# Reshaping a minibinder against WavS

The target is WavS from Gammaproteobacteria, possibly a single domain of it: MFEKVDSEYYAKNDDLKDLLKHSEGLYSHSRFREPWFTTKQKDRFYTKWLENAVLGLFDDCCLLIKISNKIAGFITLKLHLNSVSIGLIGVFSPFQGIGLGSQLLKLAESYALENGKYEVTVATQLANSAALKLYSSNNYLISNTAYWFYKQV

The starting design is an 83-residue minibinder: SMTFDQAYERIKQLLAMAEQLKANGQDPSAVLGPDISLEEYIMLAEFSLNFLDEDDEDMSDEEKEQMARGFASMFEHLAPGFN

Folding the sequences together gives this model.
């Protein structure tokens, strides 16, 4: 049942230009907003997070789904002692509504098992109903009142 | 208003307090507001410091200082019990 994440799913430096170009505007439910940050500062923060994940400089990796050689979605992952945490996840507009969010979560679960971790965690805000639906429909459980979800894998 | 160094040090201080709660297995509900978990708080604080540590040729010192203040203020807001 355990499957290794194929190397083709891993984002590479050559993917950065297209990935960053299409990720703008995906973070409508963000803590990084007024009054603390402008929209430009928010976008810069997420751009750097995503870039660092591809380079392994903070999050350990970024995994991609491509359709017809175009990046359709991405997920960033960080290893912890007992778990893997999801940093960023997104499905680009032309490819929404066809189950790619769930496929990205399955990749994260395979990554966790490959690295000997049996829990995947993610945070989201209650206002983000699409993310809440995604995680709940993939059997993630609410672990506390602060919107921290988990799945035993 | 805070300087870059003051804001940066405040973020480190808040992160250390959060990490201590986690290490001790303490219930964070007395410190954190209802909108954030301890794990998310630590993750965001860690990334914020990483963000501020990196050279960014497209960001002026004034912009970095403004972002550092934003982070410190946001993390204080999210954890009112650390005051």
């Amino acid at each position: 049942m355990f499957e290794k994440v194929d190397s083709e799913y891993y984002a590479k430096n050559d993917d950065l230009k297209d990935l960053l170009k299409h990720s703008e505007g995906l973070y409508s439910h963000s803590r990084f907003r007024e009054p603390w940050f402008t929209t430009k500062q928010k976008d810069r923060f997420y751009t750097k997070w995503l870039e660092n994940a591809v380079l392994g400089l903070f999050d350990d990796c970024c995994l991609l789904i491509k359709i017809s050689n175009k990046i359709a979605g991405f997920i960033t992952l960080k290893l912890h002692l007992n778990s893997v945490s999801i940093g960023l996840i997104g499905v680009f507009s032309p490819f929404q509504g066809i189950g790619l969010g769930s496929q990205l979560l399955k990749l994260a679960e395979s990554y966790a098992l490959e690295n000997g971790k049996y829990e995947v965690t993610v945070a989201t805000q209650l206002a983000n109903s699409a993310a809440l639906k995604l995680y709940s429909s993939n059997n993630y459980l609410i672990s506390n009142t602060a919107y921290w979800f988990y799945k035993q894998v | 208003s805070m300087t870059f160094d003051q804001a940066y040090e405040r973020i480190k201080q808040l992160l250390a307090m959060a990490e201590q709660l986690k290490a001790n297995g303490q219930d964070p509900s007395a410190v954190l507001g209802p909108d954030i978990s301890l794990e998310e708080y630590i993750m965001l604080a860690e990334f914020s410091l990483n963000f501020l540590d990196e050279d960014d040729e497209d960001m002026s010192d004034e912009e970095k200082e403004q972002m550092a203040r934003g982070f410190a203020s946001m993390f204080e807001h999210l954890a009112p019990g650390f005051n």

The binder meets WavS mainly through its second and third helices. Helix 2 lays Met43, Leu44 and Phe47 against the target's Trp49, with Phe47 also reaching target Phe45 and Phe58. Helix 3 presents Met67, Phe71 and Met74 to an aromatic patch that includes target Phe32, Trp36 and Phe37. Around these, the binder's Glu40, Glu54 and Glu63 pair with target Arg31, Lys48 and Arg44, respectively.

All structures and binding outcomes here are computed predictions, not measurements. Each round modifies the template, meaning the best design so far, and is judged against it. Residues are the binder's unless assigned to the target.

## Round 1: G70I+F71H

Both positions lie in helix 3, where Gly70 grazes target Trp36 and Phe37, and Phe71 rests on target Phe32, Phe37 and Phe45. The predicted effect is strongly unfavorable for binding. Ile70 packs against target Trp36 and Phe37, but His71 loses target Phe32. A smaller, polar ring probably suits this hydrophobic patch poorly, though isoleucine may also crowd it.

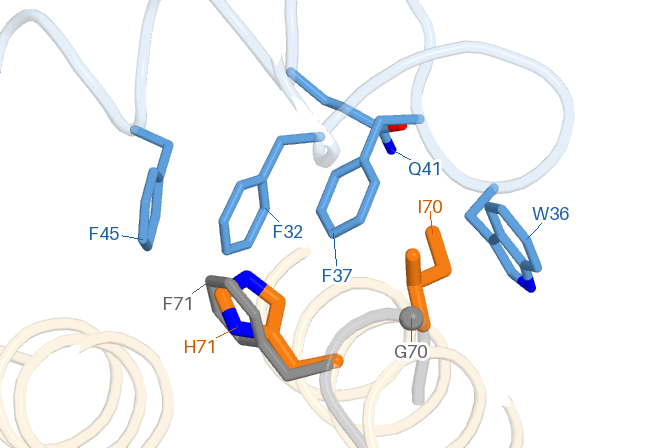
F71H and G70I by target Phe32, Trp36, Phe37 and Phe45, with old side chains gray, new ones orange and target residues blue. Dashes in these pictures mark polar contacts in a single prediction; only those that persist from model to model count as bonds in the text.

## Round 2: D35E+F71Y

Asp35, in a loop, hydrogen-bonds through its backbone to target Arg31, while Phe71 sits in the aromatic patch. The modeled complex suggests that this pair greatly loosens binding. Both new residues keep the old partners, so the contacts offer no explanation. Tyrosine may be burying a hydroxyl that has nothing to bond with.

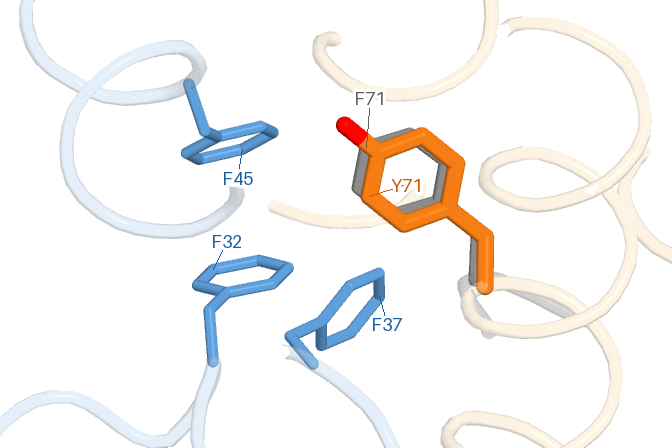
F71Y among target Phe32, Phe37 and Phe45.

## Round 3: D35Q+E40Q

Asp35 and helix 2's Glu40 both engage target Arg31, the latter through a salt bridge. If we introduce these amides, we see looser predicted binding. Gln35 keeps the backbone bond, and Gln40 hydrogen-bonds to the arginine in place of the ion pair. Removing negative charge beside a positive residue is the likely cost.

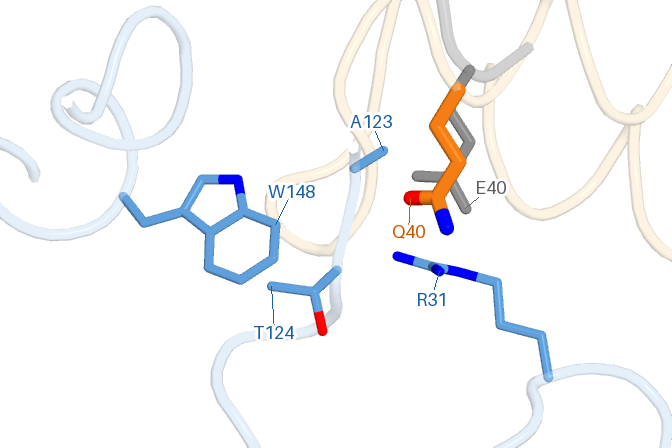
E40Q near target Arg31 and Ala123.

## Round 4: M67Y+S73G

In helix 3, Met67 lies against target Phe37 and Gln41, and Ser73 hydrogen-bonds to target Trp36. When this pair is modeled, the complex is stabilized, and the design becomes the template.

Tyr67 keeps methionine's packing partners and adds a hydrogen bond to the backbone of target Gln41. Gly73 only brushes the tryptophan, and Phe51 loses touch with target Arg44. A rigid ring with a polar tip plausibly suits this partly polar spot, but the two substitutions cannot be credited separately.

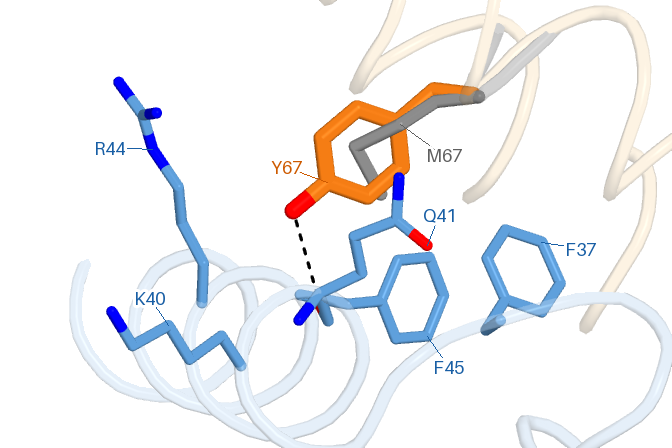
M67Y beside target Phe37, Gln41 and Arg44.

## Round 5: F47I+L78Q

Phe47, in helix 2, contacts target Phe45, Lys48, Trp49 and Phe58; Leu78, in helix 3, just reaches target Arg31. The computed effect is strongly unfavorable for binding.

Ile47 keeps the aromatic partners but not the lysine, and Gln78 makes no lasting contact. Neighbors shift too: Leu44 trades target Trp49 for Phe45, Phe51 trades target Phe45 for Arg44, and Glu54 loses its bond to target Asn52. Isoleucine's branch close to the backbone may unseat helix 2, although losing Leu78 could also matter.

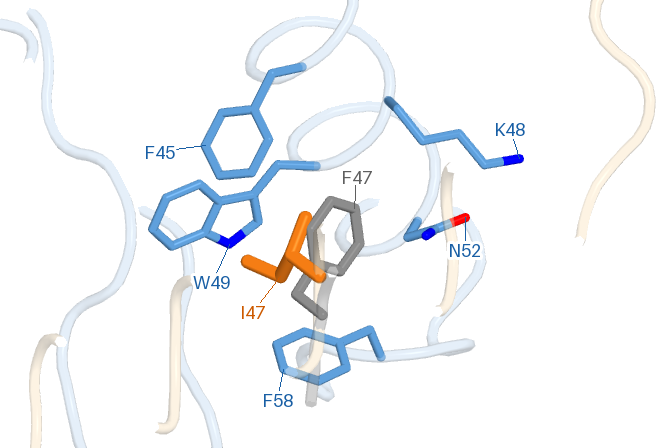
F47I among target Phe45, Lys48, Trp49 and Phe58.

## Round 6: E40S+M74F

Glu40 pairs with target Arg31, and helix 3's Met74 packs against that arginine and target Phe32 and Trp36. The model suggests that these substitutions loosen binding. Ser40 loses the arginine and only skims target Ala123 and Trp148, while Phe74 adds target Phe37. As in round 3, the missing salt bridge is a reasonable suspect.

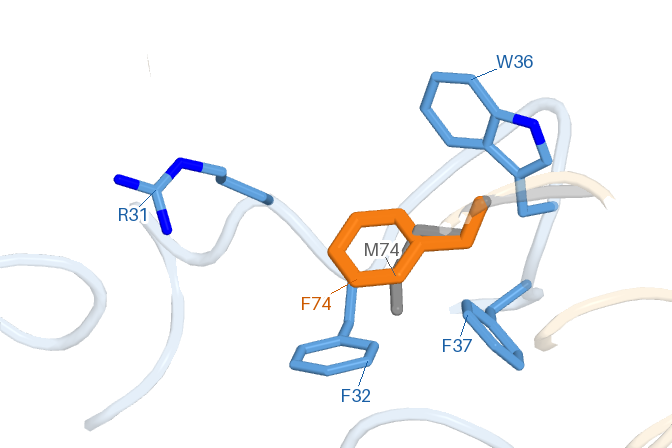
M74F against target Arg31, Phe32, Trp36 and Phe37.

## Round 7: E46W+M74F

Glu46, in helix 2, leans on target Phe58, and Met74 lies between target Arg31 and the aromatic patch. Introducing both rings gives looser predicted binding. Trp46 finds no new partner, and Phe74 again adds target Phe37. The contacts do not account for the decline, but its recurrence with M74F hints that a rigid ring fits poorly there.

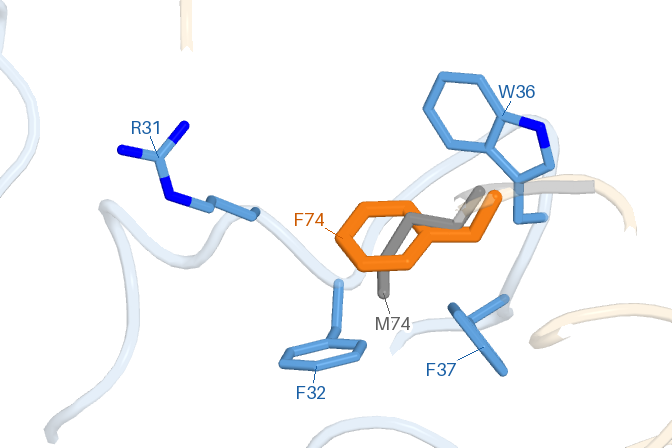
M74F with target Arg31, Phe32, Trp36 and Phe37 around it.

## Round 8: P34V+F51E

Pro34, in a loop, lightly touches target Thr145 and Ala146; helix 2's Phe51 covers target Phe45 and Lys48. With this pair modeled, the complex is destabilized.

Val34 gains a backbone hydrogen bond to target Tyr147, and Glu51 forms a salt bridge with target Arg44 but leaves target Phe45. Asn50 loses target Phe58, and Glu54 loses target Asn52. The new polar contacts apparently do not repay the lost packing.

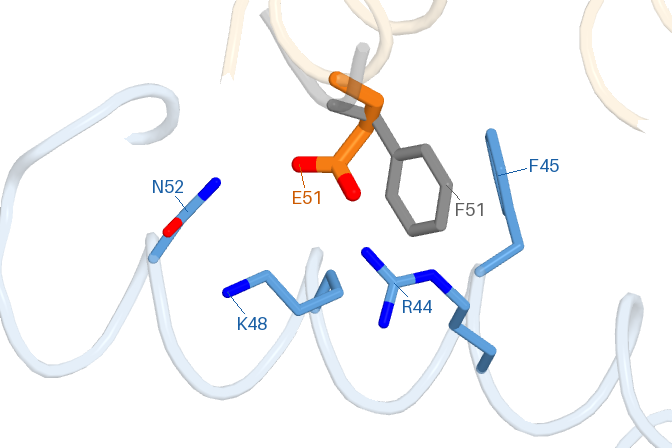
F51E near target Arg44, Phe45 and Lys48.

## Round 9: L44F+F71K

Leu44, in helix 2, packs on target Phe32 and Trp49, and Phe71 shares that same Phe32. The predicted effect is strongly unfavorable for binding. Phe44 keeps leucine's partners, but Lys71 loses target Phe32, and both Glu40 and Met74 lose packing against target Arg31. Placing a charge among aromatic rings is probably the larger penalty.

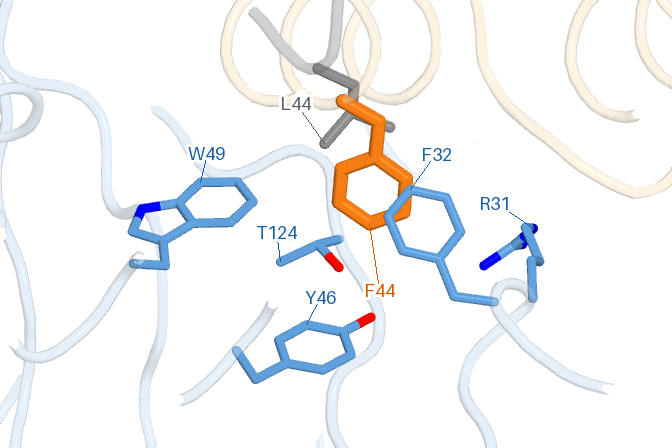
L44F near target Arg31, Phe32 and Trp49.

## Round 10: D56E+G70M

In the template, the loop residue Asp56 forms a salt bridge with target Arg44, and Gly70 barely meets the target. The modeled complex suggests that lengthening both loosens binding.

Glu56 switches to target Lys48, while Asp58 exchanges its backbone bond to target Arg44 for a salt bridge. Met70 presses against target Phe37 and Gln41. A side chain here may hold helix 3 away from the surface, though the rearranged loop clouds that reading.

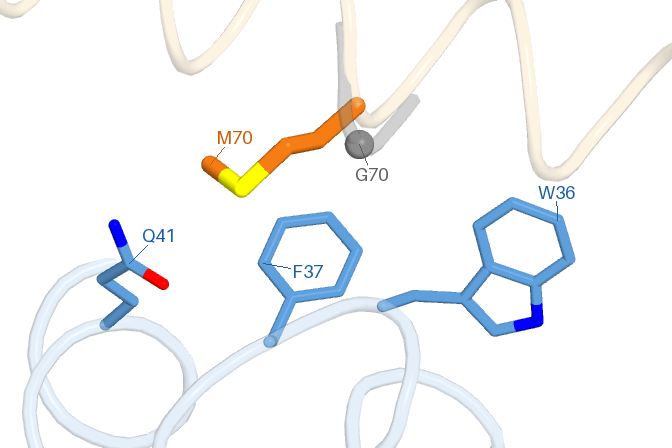
G70M facing target Trp36, Phe37 and Gln41.

## Round 11: L44Y+F51Y

In helix 2, Leu44 touches target Phe32 and Trp49, and Phe51 touches target Phe45 and Lys48. If we introduce both tyrosines, predicted binding holds about steady, and the template stays. All those contacts survive, and Tyr44 also reaches target Arg31. Both sites seem to tolerate a ring, which points further toward Lys71 as the trouble in round 9.

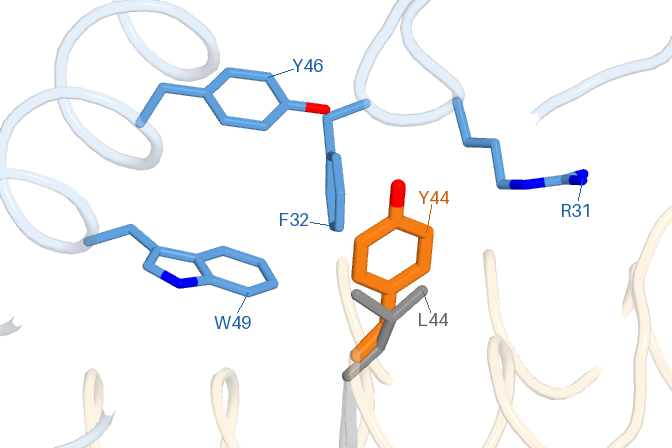
L44Y beside target Arg31, Phe32 and Trp49.

## Round 12: P34M+D58Q

Of these loop residues, Pro34 skims target Thr145 and Ala146, and Asp58 hydrogen-bonds through its backbone to target Arg44. In the model, the complex is essentially unaffected, so neither substitution is kept. Met34 merely brushes target Tyr147, and Gln58 retains the bond, as expected for an interaction that does not use the side chain.

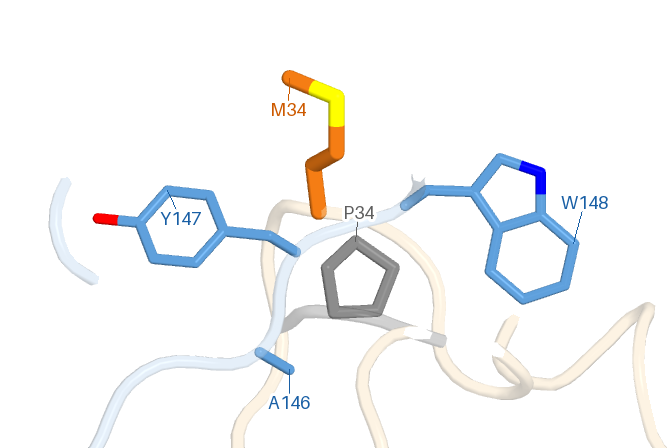
P34M near target Ala146, Tyr147 and Trp148.

## Round 13: P34F+G70Y

Pro34 makes only glancing contact with target Thr145 and Ala146, as does Gly70 with target Trp36 and Phe37. The computed effect is strongly unfavorable for binding. Phe34 packs on target Thr145, Tyr70 spreads over target Trp36, Phe37 and Gln41, and Gln66 bonds to that glutamine. The added contacts do not explain the result; crowding at position 70 would fit rounds 1 and 10.

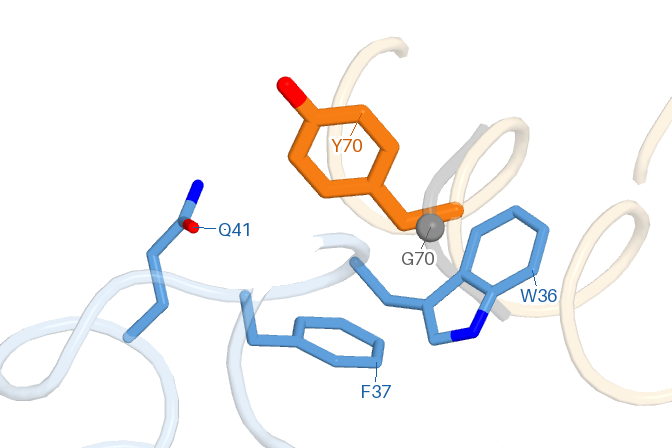
G70Y against target Trp36, Phe37 and Gln41.

## Round 14: G70Y+F71Y

Gly70 and Phe71 sit side by side over target Phe37. The modeled complex suggests that two tyrosines here greatly loosen binding. Tyr71 keeps phenylalanine's partners, but Tyr70 occupies target Phe37 and Gln41, while Tyr67 loses both its packing on the former and its hydrogen bond to the latter. Tyr70 appears to compete with Tyr67 for the same surface.

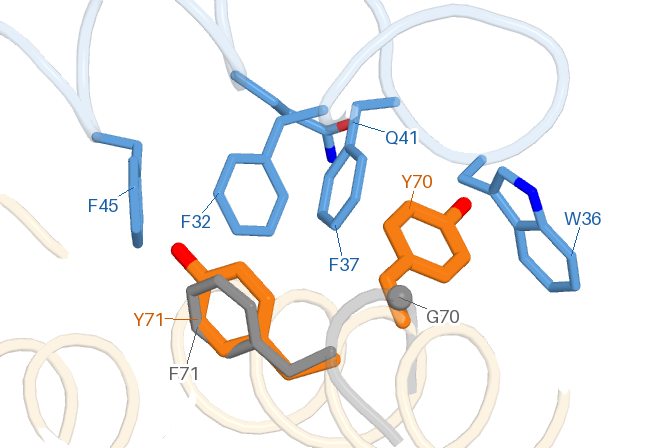
F71Y and G70Y by target Phe32, Phe37, Gln41 and Phe45.

## Round 15: E54Q+H77Y

Glu54, in a loop, pairs with target Lys48 and hydrogen-bonds to target Asn52; His77, in helix 3, rests on target Trp36. Introducing this pair leaves predicted binding about steady, and the template stands. Gln54 keeps the hydrogen bond without the salt bridge, and Tyr77 keeps the tryptophan. This ion pair seems dispensable, perhaps because water competes for it.

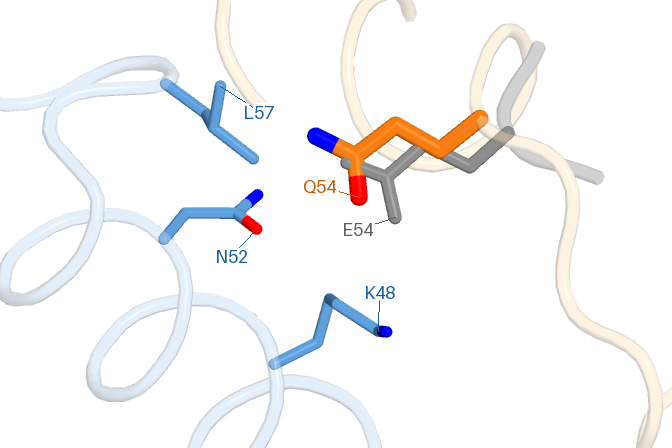
E54Q near target Lys48 and Asn52.

## Round 16: M59Q+M74I

Met59, in a loop, lies along target Arg44, and Met74 contacts target Arg31, Phe32 and Trp36. When the pair is modeled, the complex is about as stable as before, and the template is retained. Gln59 still packs on its arginine, while Ile74 trades target Arg31 for Phe37. Position 74 may accept an aliphatic replacement more readily than a ring.

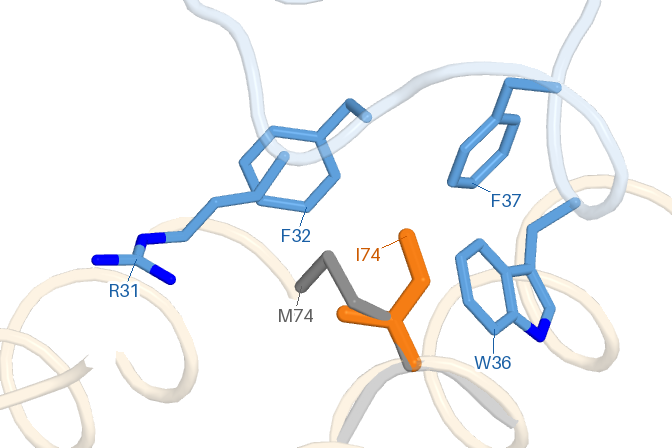
M74I among target Arg31, Phe32, Trp36 and Phe37.

## Round 17: F47A+Q66E

Phe47 sits among target Phe45, Lys48, Trp49 and Phe58, while Gln66, in helix 3, grazes target Gln41. The predicted effect is strongly favorable for binding, and this design becomes the template.

Ala47 still touches the aromatic residues, and Leu44 now reaches target Arg31. Glu66 remains marginal, although its charge may complement this basic face. Alanine is small and favors helices, so it may let helix 2 settle closer without the disruption seen alongside isoleucine in round 5. That is an inference, since neither substitution is tested alone.

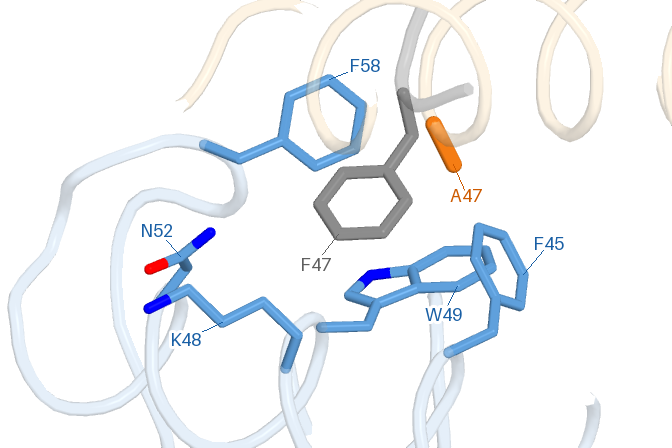
F47A facing target Phe45, Trp49 and Phe58.

## Round 18: M59R+Y67F

Met59 packs on target Arg44, and Tyr67 lies on target Phe37 and Gln41, hydrogen-bonding to the latter's backbone. The model suggests that this pair leaves binding about the same, so the template stays.

Arg59 brings a like charge near target Arg44, and Asp56 loses its salt bridge there. Phe67 gives up the hydrogen bond but adds packing on the arginine. Unless these changes offset each other, the ring at 67 probably matters more than its hydroxyl.

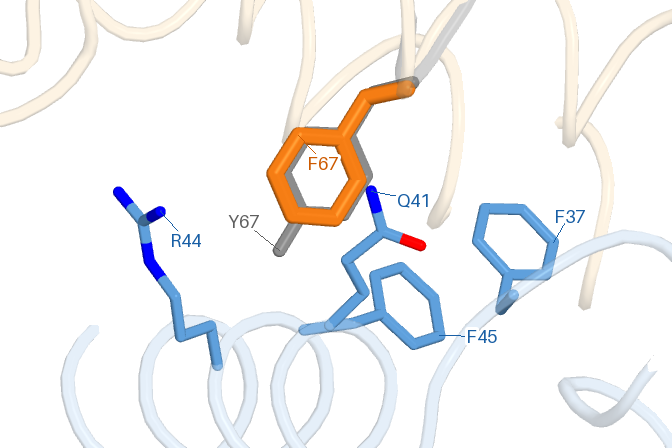
Y67F beside target Phe37, Gln41 and Arg44.

## What WavS wants from a binder

The best design comes from round 17 and carries F47A+Q66E+M67Y+S73G: SMTFDQAYERIKQLLAMAEQLKANGQDPSAVLGPDISLEEYIMLAEASLNFLDEDDEDMSDEEKEEYARGFAGMFEHLAPGFN

It is predicted to bind far better than the starting design, with a confidently modeled interface.

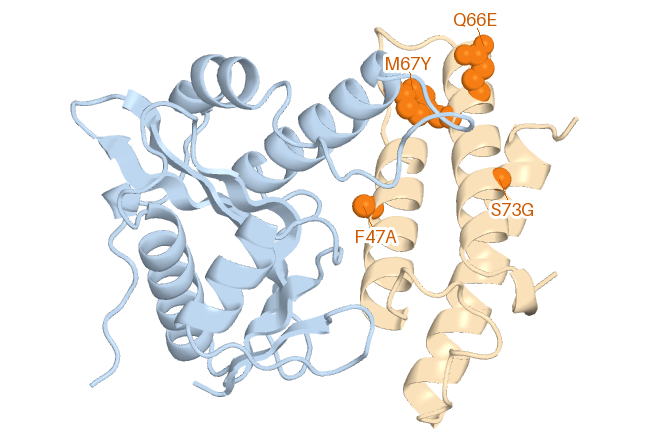
The final complex, with WavS pale blue, the binder pale orange and side chains that differ from the start as orange spheres.

Because substitutions come in pairs, preferences at single positions remain inferences. On helix 2, the predictions favor a small residue at 47 facing target Phe45, Trp49 and Phe58, flanked by Met43 and by leucine or tyrosine at 44. Position 51 appears to need a ring over target Phe45, and position 40 an acid for target Arg31.

On helix 3, they favor an aromatic residue at 67, glycine at 70, phenylalanine at 71 and methionine or isoleucine at 74, together covering target Phe32, Trp36 and Phe37. The acidic loop facing target Arg44 and Lys48 looks more forgiving.

The predictions argue against bulk at 70, polar or charged groups at 71, phenylalanine at 74, isoleucine at 47 and removing the charge at 40. On this aromatic surface, they favor a close fit over simply adding larger side chains.